The target is a bacterial HEPN domain-containing protein, possibly a single domain of a longer chain.

Target sequence: MYLEDLCFDAQQAAEKALKALCIERGIEFPYVHDLARLITLLQDEGQPVPDEVTEAGRLTRYAVFTRYPGLDDPVTEEDHNRAVSIAERVVEWVEDRLDAGGGTPDS

The site is largely helical, with small alanines and greasy side chains set among charged residues. The binder is a nanobody, numbered sequentially along its chain rather than by an antibody scheme.

Starting nanobody: QVQLVESGGGLVQPRGSLRLSCAASGFIVRFVNMSWYRQAPGKEREMVSTISSVKGKINYSDSVKGRFTISRDNAKNTVYLHMNSLKPEDTAVYYCNAQLFSGSPWGQGTQVTVSS

This is the structural model for those sequences.
């Protein structure tokens, strides 16, 4: 199991979360993997975004990895730990926003 | 070092209850789709329940709907299957599965036996 693949899973979780918030708020978004752009759309619509969530832009490279293998240096364990940490913060933040905005609780 | 470890199986009487646990290591259960499957002797492995990444959308097979509950504890990186109203036909080895980008690993399974 390559760390790159685990980082892809983390990126996908963060992307899914940010898109879910955009959908909840009626925000149209382009068909992209660029997490910084999704965050900008949320900010433009008046949603304050914590600094630790804006770090999600760092995850976008992991979606590019799976399309263009060999373009970057190997992912380290430290890279993986950071990616997981960022993705967890994004997912937790989105879930809080969805609950506060009347989202459906998950069991 | 991706690993799934099922536990909580055992011998139980009809209409009894059990809680199965799937402890995951090497990946985050919240980030991926997680599933319970079961396999009775001489039968094909069949889906029991799934819980999706992030939002946690849940599905059950018709045979367990209303009796089994899947849940996810993100702090413990663990998925559960709470089984109620157990029947002899629920006797099987229960397996946990994760849908990672690189593959779909399985645990070793935990035996559930419902006495007849």
């Amino acid at each position: 199991m390559y760390l790159e693949d685990l980082c892809f899973d983390a990126q996908q979780a963060a992307e899914k979360a940010l898109k879910a918030l955009c959908i909840e708020r009626g925000i149209e978004f382009p068909y992209v993997h660029d997490l910084a752009r999704l965050i900008t759309l949320l900010q433009d619509e008046g949603q304050p975004v914590p600094d630790e969530v804006t770090e999600a832009g760092r995850l976008t490279r992991y979606a590019v990895f799976t399309r263009y293998p060999g373009l970057d240096d190997p992912v380290t364990e430290e890279d993986h730990n950071r990616a997981v940490s960022i993705a967890e913060r994004v997912v937790e933040w989105v879930e809080d926003r969805l609950d506060a905005g009347g989202g459906t609780p998950d069991s | 070092q991706v690993q799934l470890v099922e536990s909580g199986g055992g011998l139980v009487q009809p209409r009894g209850s059990l809680r199965l646990s799937c402890a995951a290591s090497g990946f985050i259960v919240r980030f991926v789709n997680m599933s319970w499957y079961r396999q009775a002797p001489g039968k094909e492995r069949e889906m029991v329940s799934t819980i999706s990444s992030v939002k946690g959308k849940i599905n059950y097979s018709d045979s367990v709907k209303g009796r089994f509950t899947i849940s996810r504890d993100n702090a413990k990186n663990t998925v559960y299957l709470h089984m109620n109203s157990l029947k002899p036909e629920d006797t099987a080895v229960y397996y946990c599965n994760a849908q990672l980008f690189s593959g779909s690993p399985w645990g070793q399974g935990t035996q559930v036996t419902v006495s007849s």

Nothing here is measured: the structures are predictions, and every binding outcome is inferred from them. Each variant mutates the parent, meaning the best nanobody so far, and is compared with it.

## Variant 1

Ile28 to Glu, Ile58 to Val and Leu100 to Ala come together. In the parent, Ile28 (CDR1) rests on target Val84, Leu100 (CDR3) meets target Met1, and Ile58 (CDR2) has no stable partner. The variant scores far below the parent, with no reliable pose. Weakening two hydrophobic contacts may explain this, but no single mutation can be blamed.

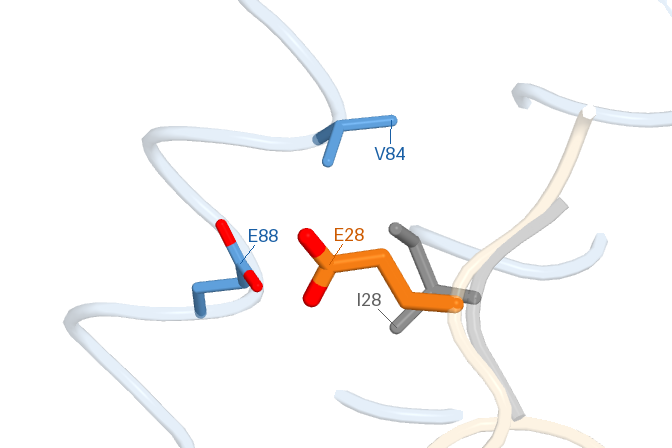
Ile28 to Glu, overlaid on the parent's pose near target Val84 and Glu88, with the old side chain gray, the new one orange and target residues blue. Only one of the repeated predictions is pictured each time, with dashes for its possible hydrogen bonds; some don't hold up in repeat predictions, and the text doesn't count them.

## Variant 2

Phe27 to Leu changes a CDR1 residue that only grazes target Leu6. The predicted loss is large, and the binding pose becomes uncertain. So slight a contact hardly accounts for that; the ring may instead support the loop's shape.

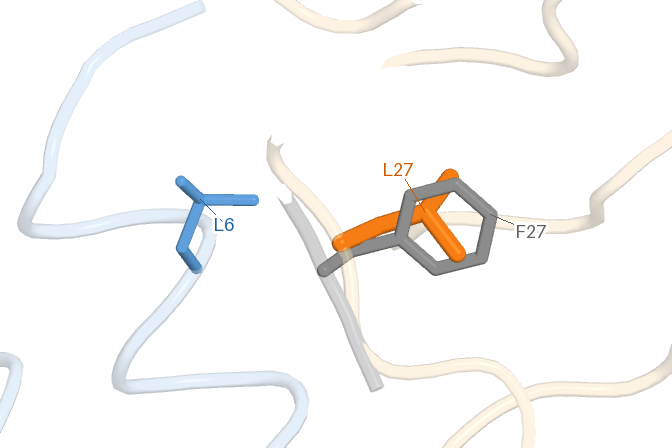
Phe27 to Leu beside target Leu6.

## Variant 3

Lys55 to His replaces a CDR2 residue that brushes target Ala20. This variant outperforms the parent in silico and takes its place. His55 lies against target Lys16 and Ala20, although the nanobody's Arg30 loses its salt bridge to target Glu92. A mostly neutral ring probably sits beside Lys16 more comfortably than another lysine does.

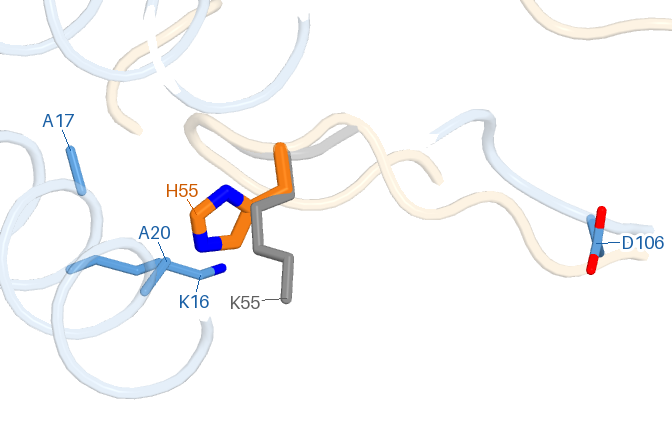
Lys55 to His near target Lys16, Ala17 and Ala20.

## Variant 4

Val32 to Tyr alters the CDR1 side chain resting on target Asp9. It is expected to hurt badly, and no dependable pose emerges. A large ring may simply not fit so close to the helix.

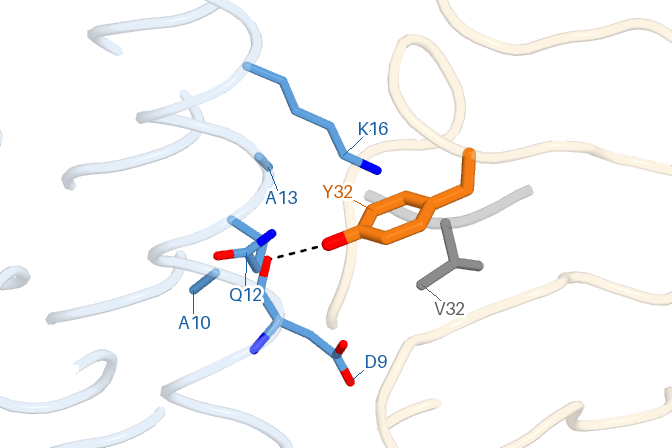
Val32 to Tyr near target Asp9, Gln12 and Ala13.

## Variant 5

CDR1 receives Gly26 to Asp, Phe31 to Tyr and Asn33 to Arg. Gly26 and Asn33 skim target Leu6 and Lys16 respectively, while Phe31 nestles among target Ala10, Ala13, Val84, Ala87 and Glu88. The variant underperforms heavily in silico. It docks differently: Asp26 has no stable partner, Tyr31 loses Val84, and Arg33 forms a salt bridge with target Asp99. A new ion pair is no guarantee of a better pose.

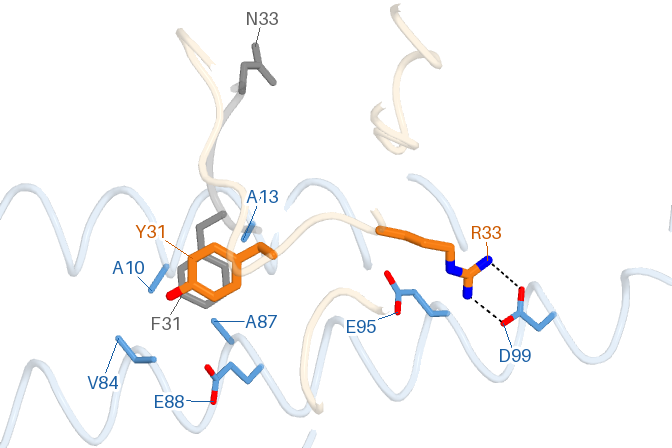
Phe31 to Tyr and Asn33 to Arg, with target Ala10, Ala13, Val84 and Asp99.

## Variant 6

Phe101 to Ser shrinks a CDR3 residue that lies on target Asp5, Phe8 and Thr66 and hydrogen-bonds through its backbone to target Asp9. The variant scores level with the parent, which stays.

Ser101 keeps Phe8 and the backbone bond, adding hydrogen bonds to Asp9 and the backbone of Asp5. Elsewhere, Arg30 regains target Glu92 and His55 trades target Lys16 for Leu98, while Val2 leaves target Met1 and Ser53 loses its backbone bond to Lys16. These gains and losses seem to cancel.

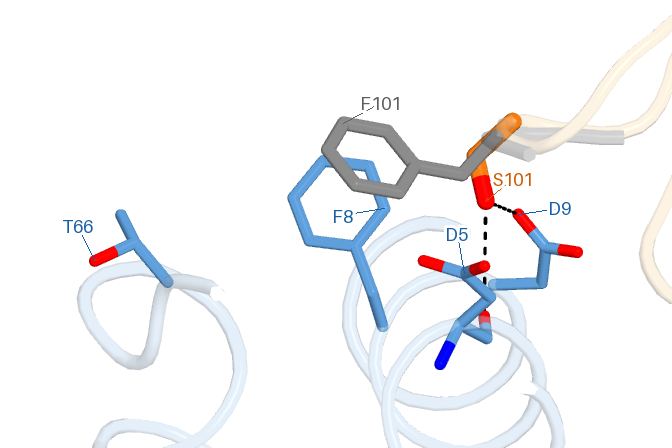
Phe101 to Ser among target Asp5, Phe8, Asp9 and Thr66.

## Variant 7

Ser102 to Val changes the next CDR3 residue, which touches target Met1 and Asp5. The result is expected to be a much weaker binder. Val102 keeps both contacts and Arg30 regains target Glu92, but Ser53 and Val54 both let go of target Lys16. The branched side chain may tilt the nanobody enough to loosen CDR2.

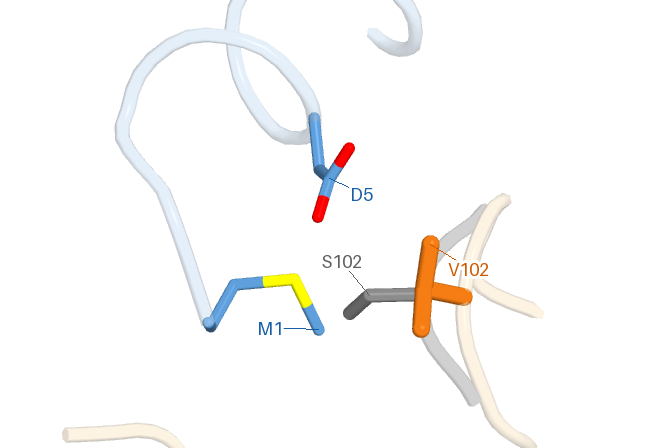
Ser102 to Val beside target Met1 and Asp5.

## Variant 8

This variant combines Phe27 to Glu, Ile28 to Met and Phe31 to Tyr. The old residues respectively graze target Leu6, rest on target Val84 and fill the patch around target Ala10 and Ala87. A large predicted loss follows, with no trustworthy pose. The mutations may disturb both CDR1's shape and its hydrophobic face, though their effects cannot be separated.

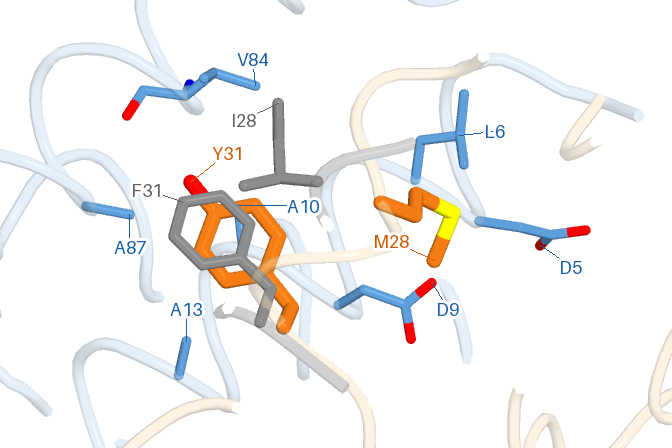
Phe31 to Tyr and Ile28 to Met, overlaid on the parent's pose near target Ala10, Val84 and Ala87.

## Variant 9

Phe27 to Ile puts a branched side chain in place of the ring that skims target Leu6. It scores far below the parent and cannot be placed with confidence. Together with the leucine result, this suggests that hydrophobicity alone does not replace the ring.

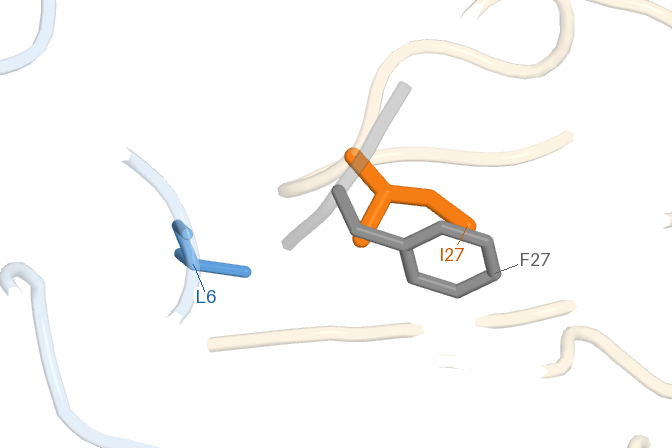
Phe27 to Ile beside target Leu6.

## Variant 10

His55 to Glu brings an acid to the position lying against target Lys16 and Ala20. This is a predicted gain, and the variant becomes the parent. Glu55 keeps only the Lys16 contact. Opposite charges plausibly help, although no salt bridge appears.

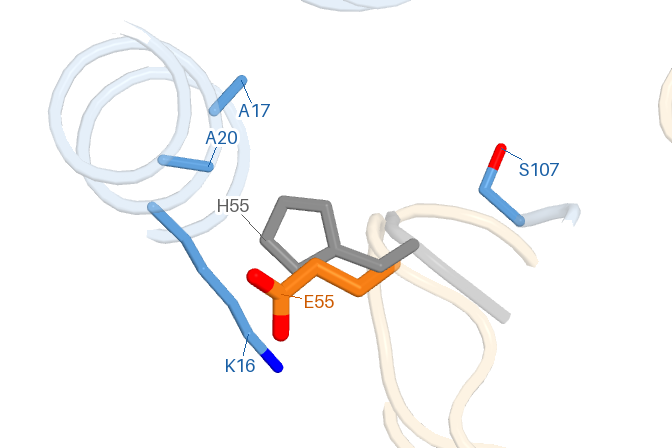
His55 to Glu near target Lys16, Ala17 and Ala20.

## Variant 11

Ser53 to Phe replaces a CDR2 residue that hydrogen-bonds to target Lys16 through both backbone and side chain. The variant underperforms by a wide margin in silico, with no credible pose. Phenylalanine lacks the hydroxyl and probably crowds the helix too.

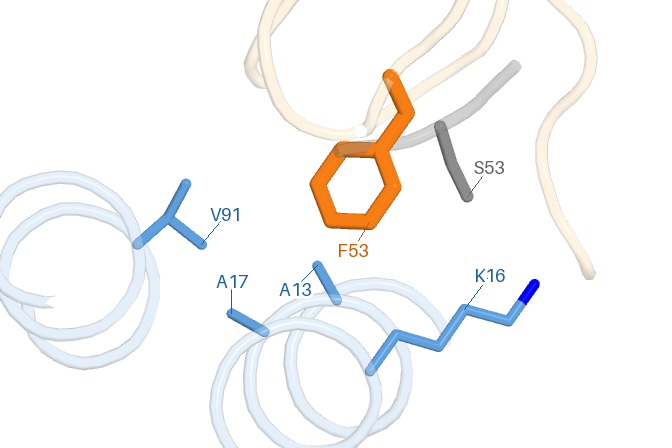
Ser53 to Phe near target Ala13, Lys16 and Ala17.

## Variant 12

Phe31 to Leu swaps out the ring lodged among target Ala10, Ala13, Val84, Ala87 and Glu88. The mutation is expected to hurt considerably. Leu31 keeps only Ala13 and Ala87 while reaching target Val91, and neighbouring Val32 loses target Asp9. Alanines leave a hollow in a helical surface, and leucine seems too small to fill this one.

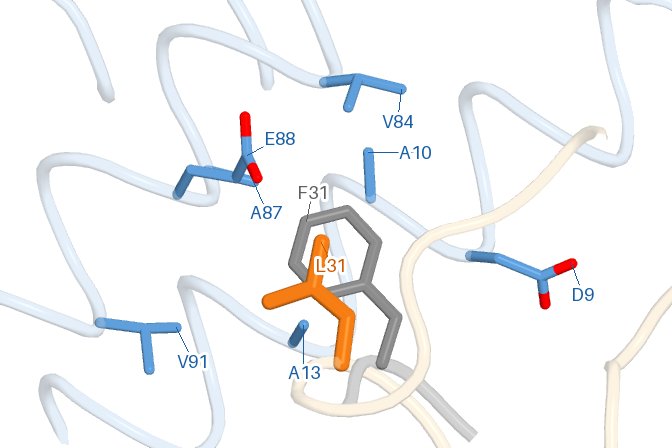
Phe31 to Leu among target Ala10, Ala13, Val84, Ala87 and Val91.

## Variant 13

Gly26 to Leu and Phe27 to Met, both at the fringe of target Leu6, accompany Glu55 to Arg, beside target Lys16. The combination scores far below the parent.

The pose shifts. Leu26 still only brushes Leu6, Met27 takes over target Val84 from Ile28, Arg55 reaches target Leu98, and Arg30 leans on target Glu92. Ser53 loses its hydrogen bonds to Lys16. Given the earlier results at position 27, losing that ring is a likely contributor.

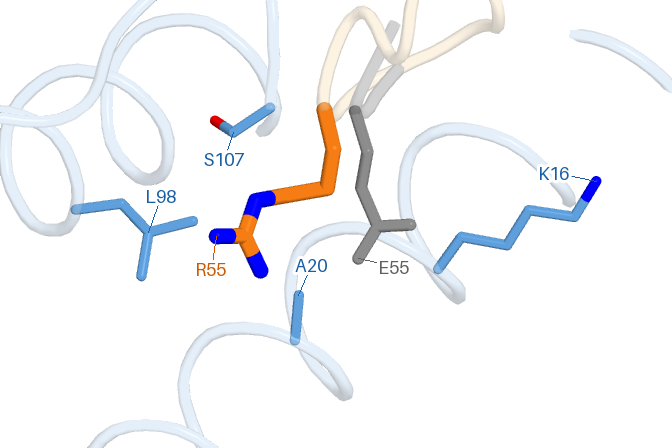
Glu55 to Arg near target Lys16, Ala20 and Leu98.

## Variant 14

Val54 to Ile adds a carbon to a CDR2 side chain tucked against target Ala13, Lys16, Ala17 and Val91. The predicted loss is steep. Ile54 no longer touches Lys16, and Ser53 loses its backbone bond to that lysine. The extra bulk probably props the loop away from the helix.

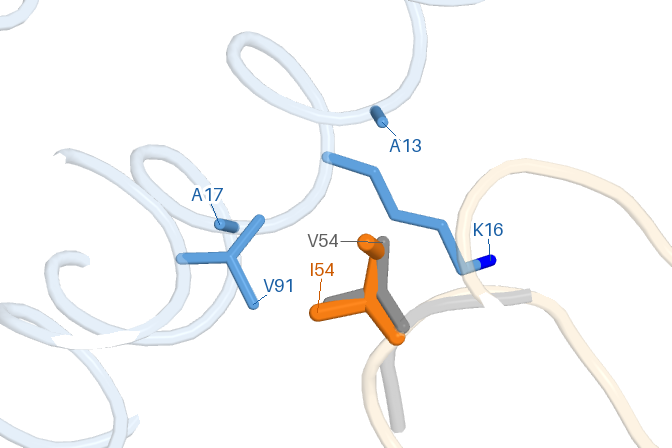
Val54 to Ile among target Ala13, Lys16, Ala17 and Val91.

## Variant 15

Glu55 to Arg returns, with Ile58 to Thr and Phe101 to Ser. In the parent, Glu55 touches target Lys16, Ile58 has no stable partner, and Phe101 lies on target Asp5, Phe8 and Phe65, with a backbone bond to target Asp9. The variant is expected to be a stronger binder, so all three mutations carry forward.

Arg55 forms a salt bridge with target Glu95 and rests on target Leu98, suggesting that a positive charge suits this position when it reaches an acid rather than staying near Lys16. Ser101 again adds hydrogen bonds to Asp9 and the backbone of Asp5, while Thr58 makes no lasting contact. Serine alone made little difference in an earlier parent, but the credit here belongs to the combination.

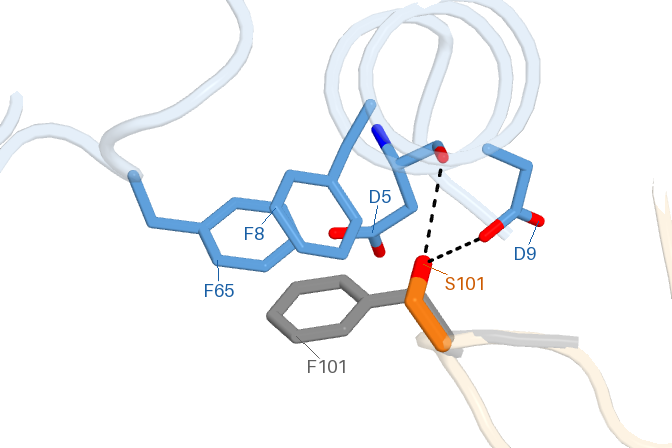
Phe101 to Ser among target Asp5, Phe8, Asp9 and Phe65.

## Variant 16

Val54 to Ile is tested in the new parent, where valine still contacts target Ala13, Lys16, Ala17 and Val91. It underperforms severely in silico. Ile54 retains only Ala13 and Val91, and Ser53 loses its hydrogen bonds to Lys16. The repeat supports the idea of a tight space.

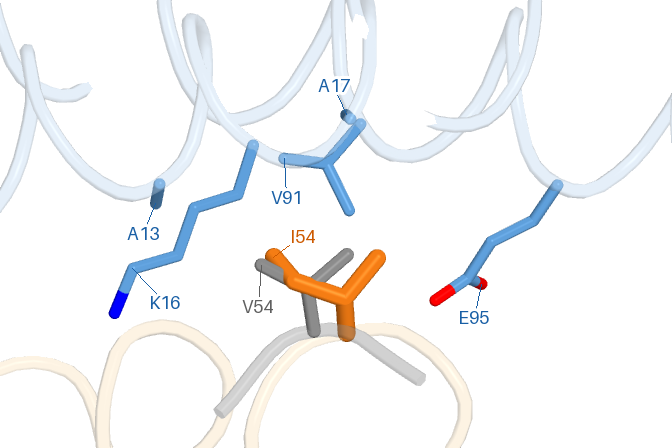
Val54 to Ile near target Ala13, Lys16, Ala17 and Val91.

## What the target wants

Variant 15 is the best design overall. It differs from the start by Lys55 to Arg, Ile58 to Thr and Phe101 to Ser, scores far above it, and has a confidently predicted interface.

Final nanobody: QVQLVESGGGLVQPRGSLRLSCAASGFIVRFVNMSWYRQAPGKEREMVSTISSVRGKTNYSDSVKGRFTISRDNAKNTVYLHMNSLKPEDTAVYYCNAQLSSGSPWGQGTQVTVSS

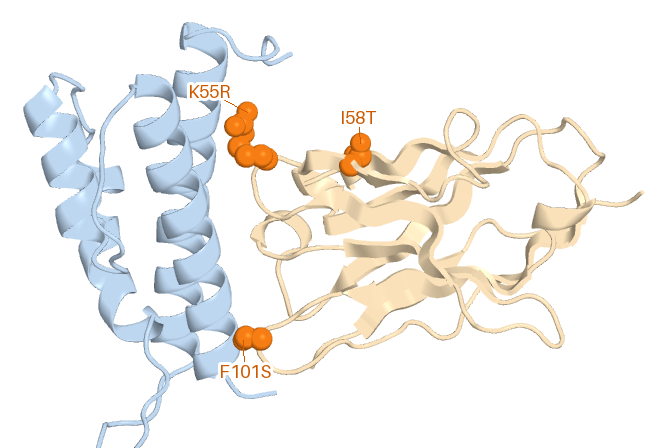
The final complex, with the target pale blue, the nanobody pale orange and side chains that differ from the start as orange spheres.

The predictions favor a close fit to the target's alanine-rich surface: Phe31 in the hollow around target Ala10, Ala13 and Ala87, Val54 against target Ala17 and Val91, and a small, polar Ser53 bonding to target Lys16. Compact residues suit positions 32 and 102, and Phe27 is worth keeping despite its slight contact. Ile28 and Leu100 supply hydrophobic contacts with target Val84 and Met1, though neither is tested alone.

There is more freedom at the edges. Position 55 can take an acid beside target Lys16 or, in the best combination, an arginine reaching target Glu95 and Leu98. Position 101 accepts either a ring or a serine that hydrogen-bonds to target Asp5 and Asp9. The predictions argue against added bulk at positions 32, 53, 54 and 102, and against giving up the phenylalanines at 27 and 31.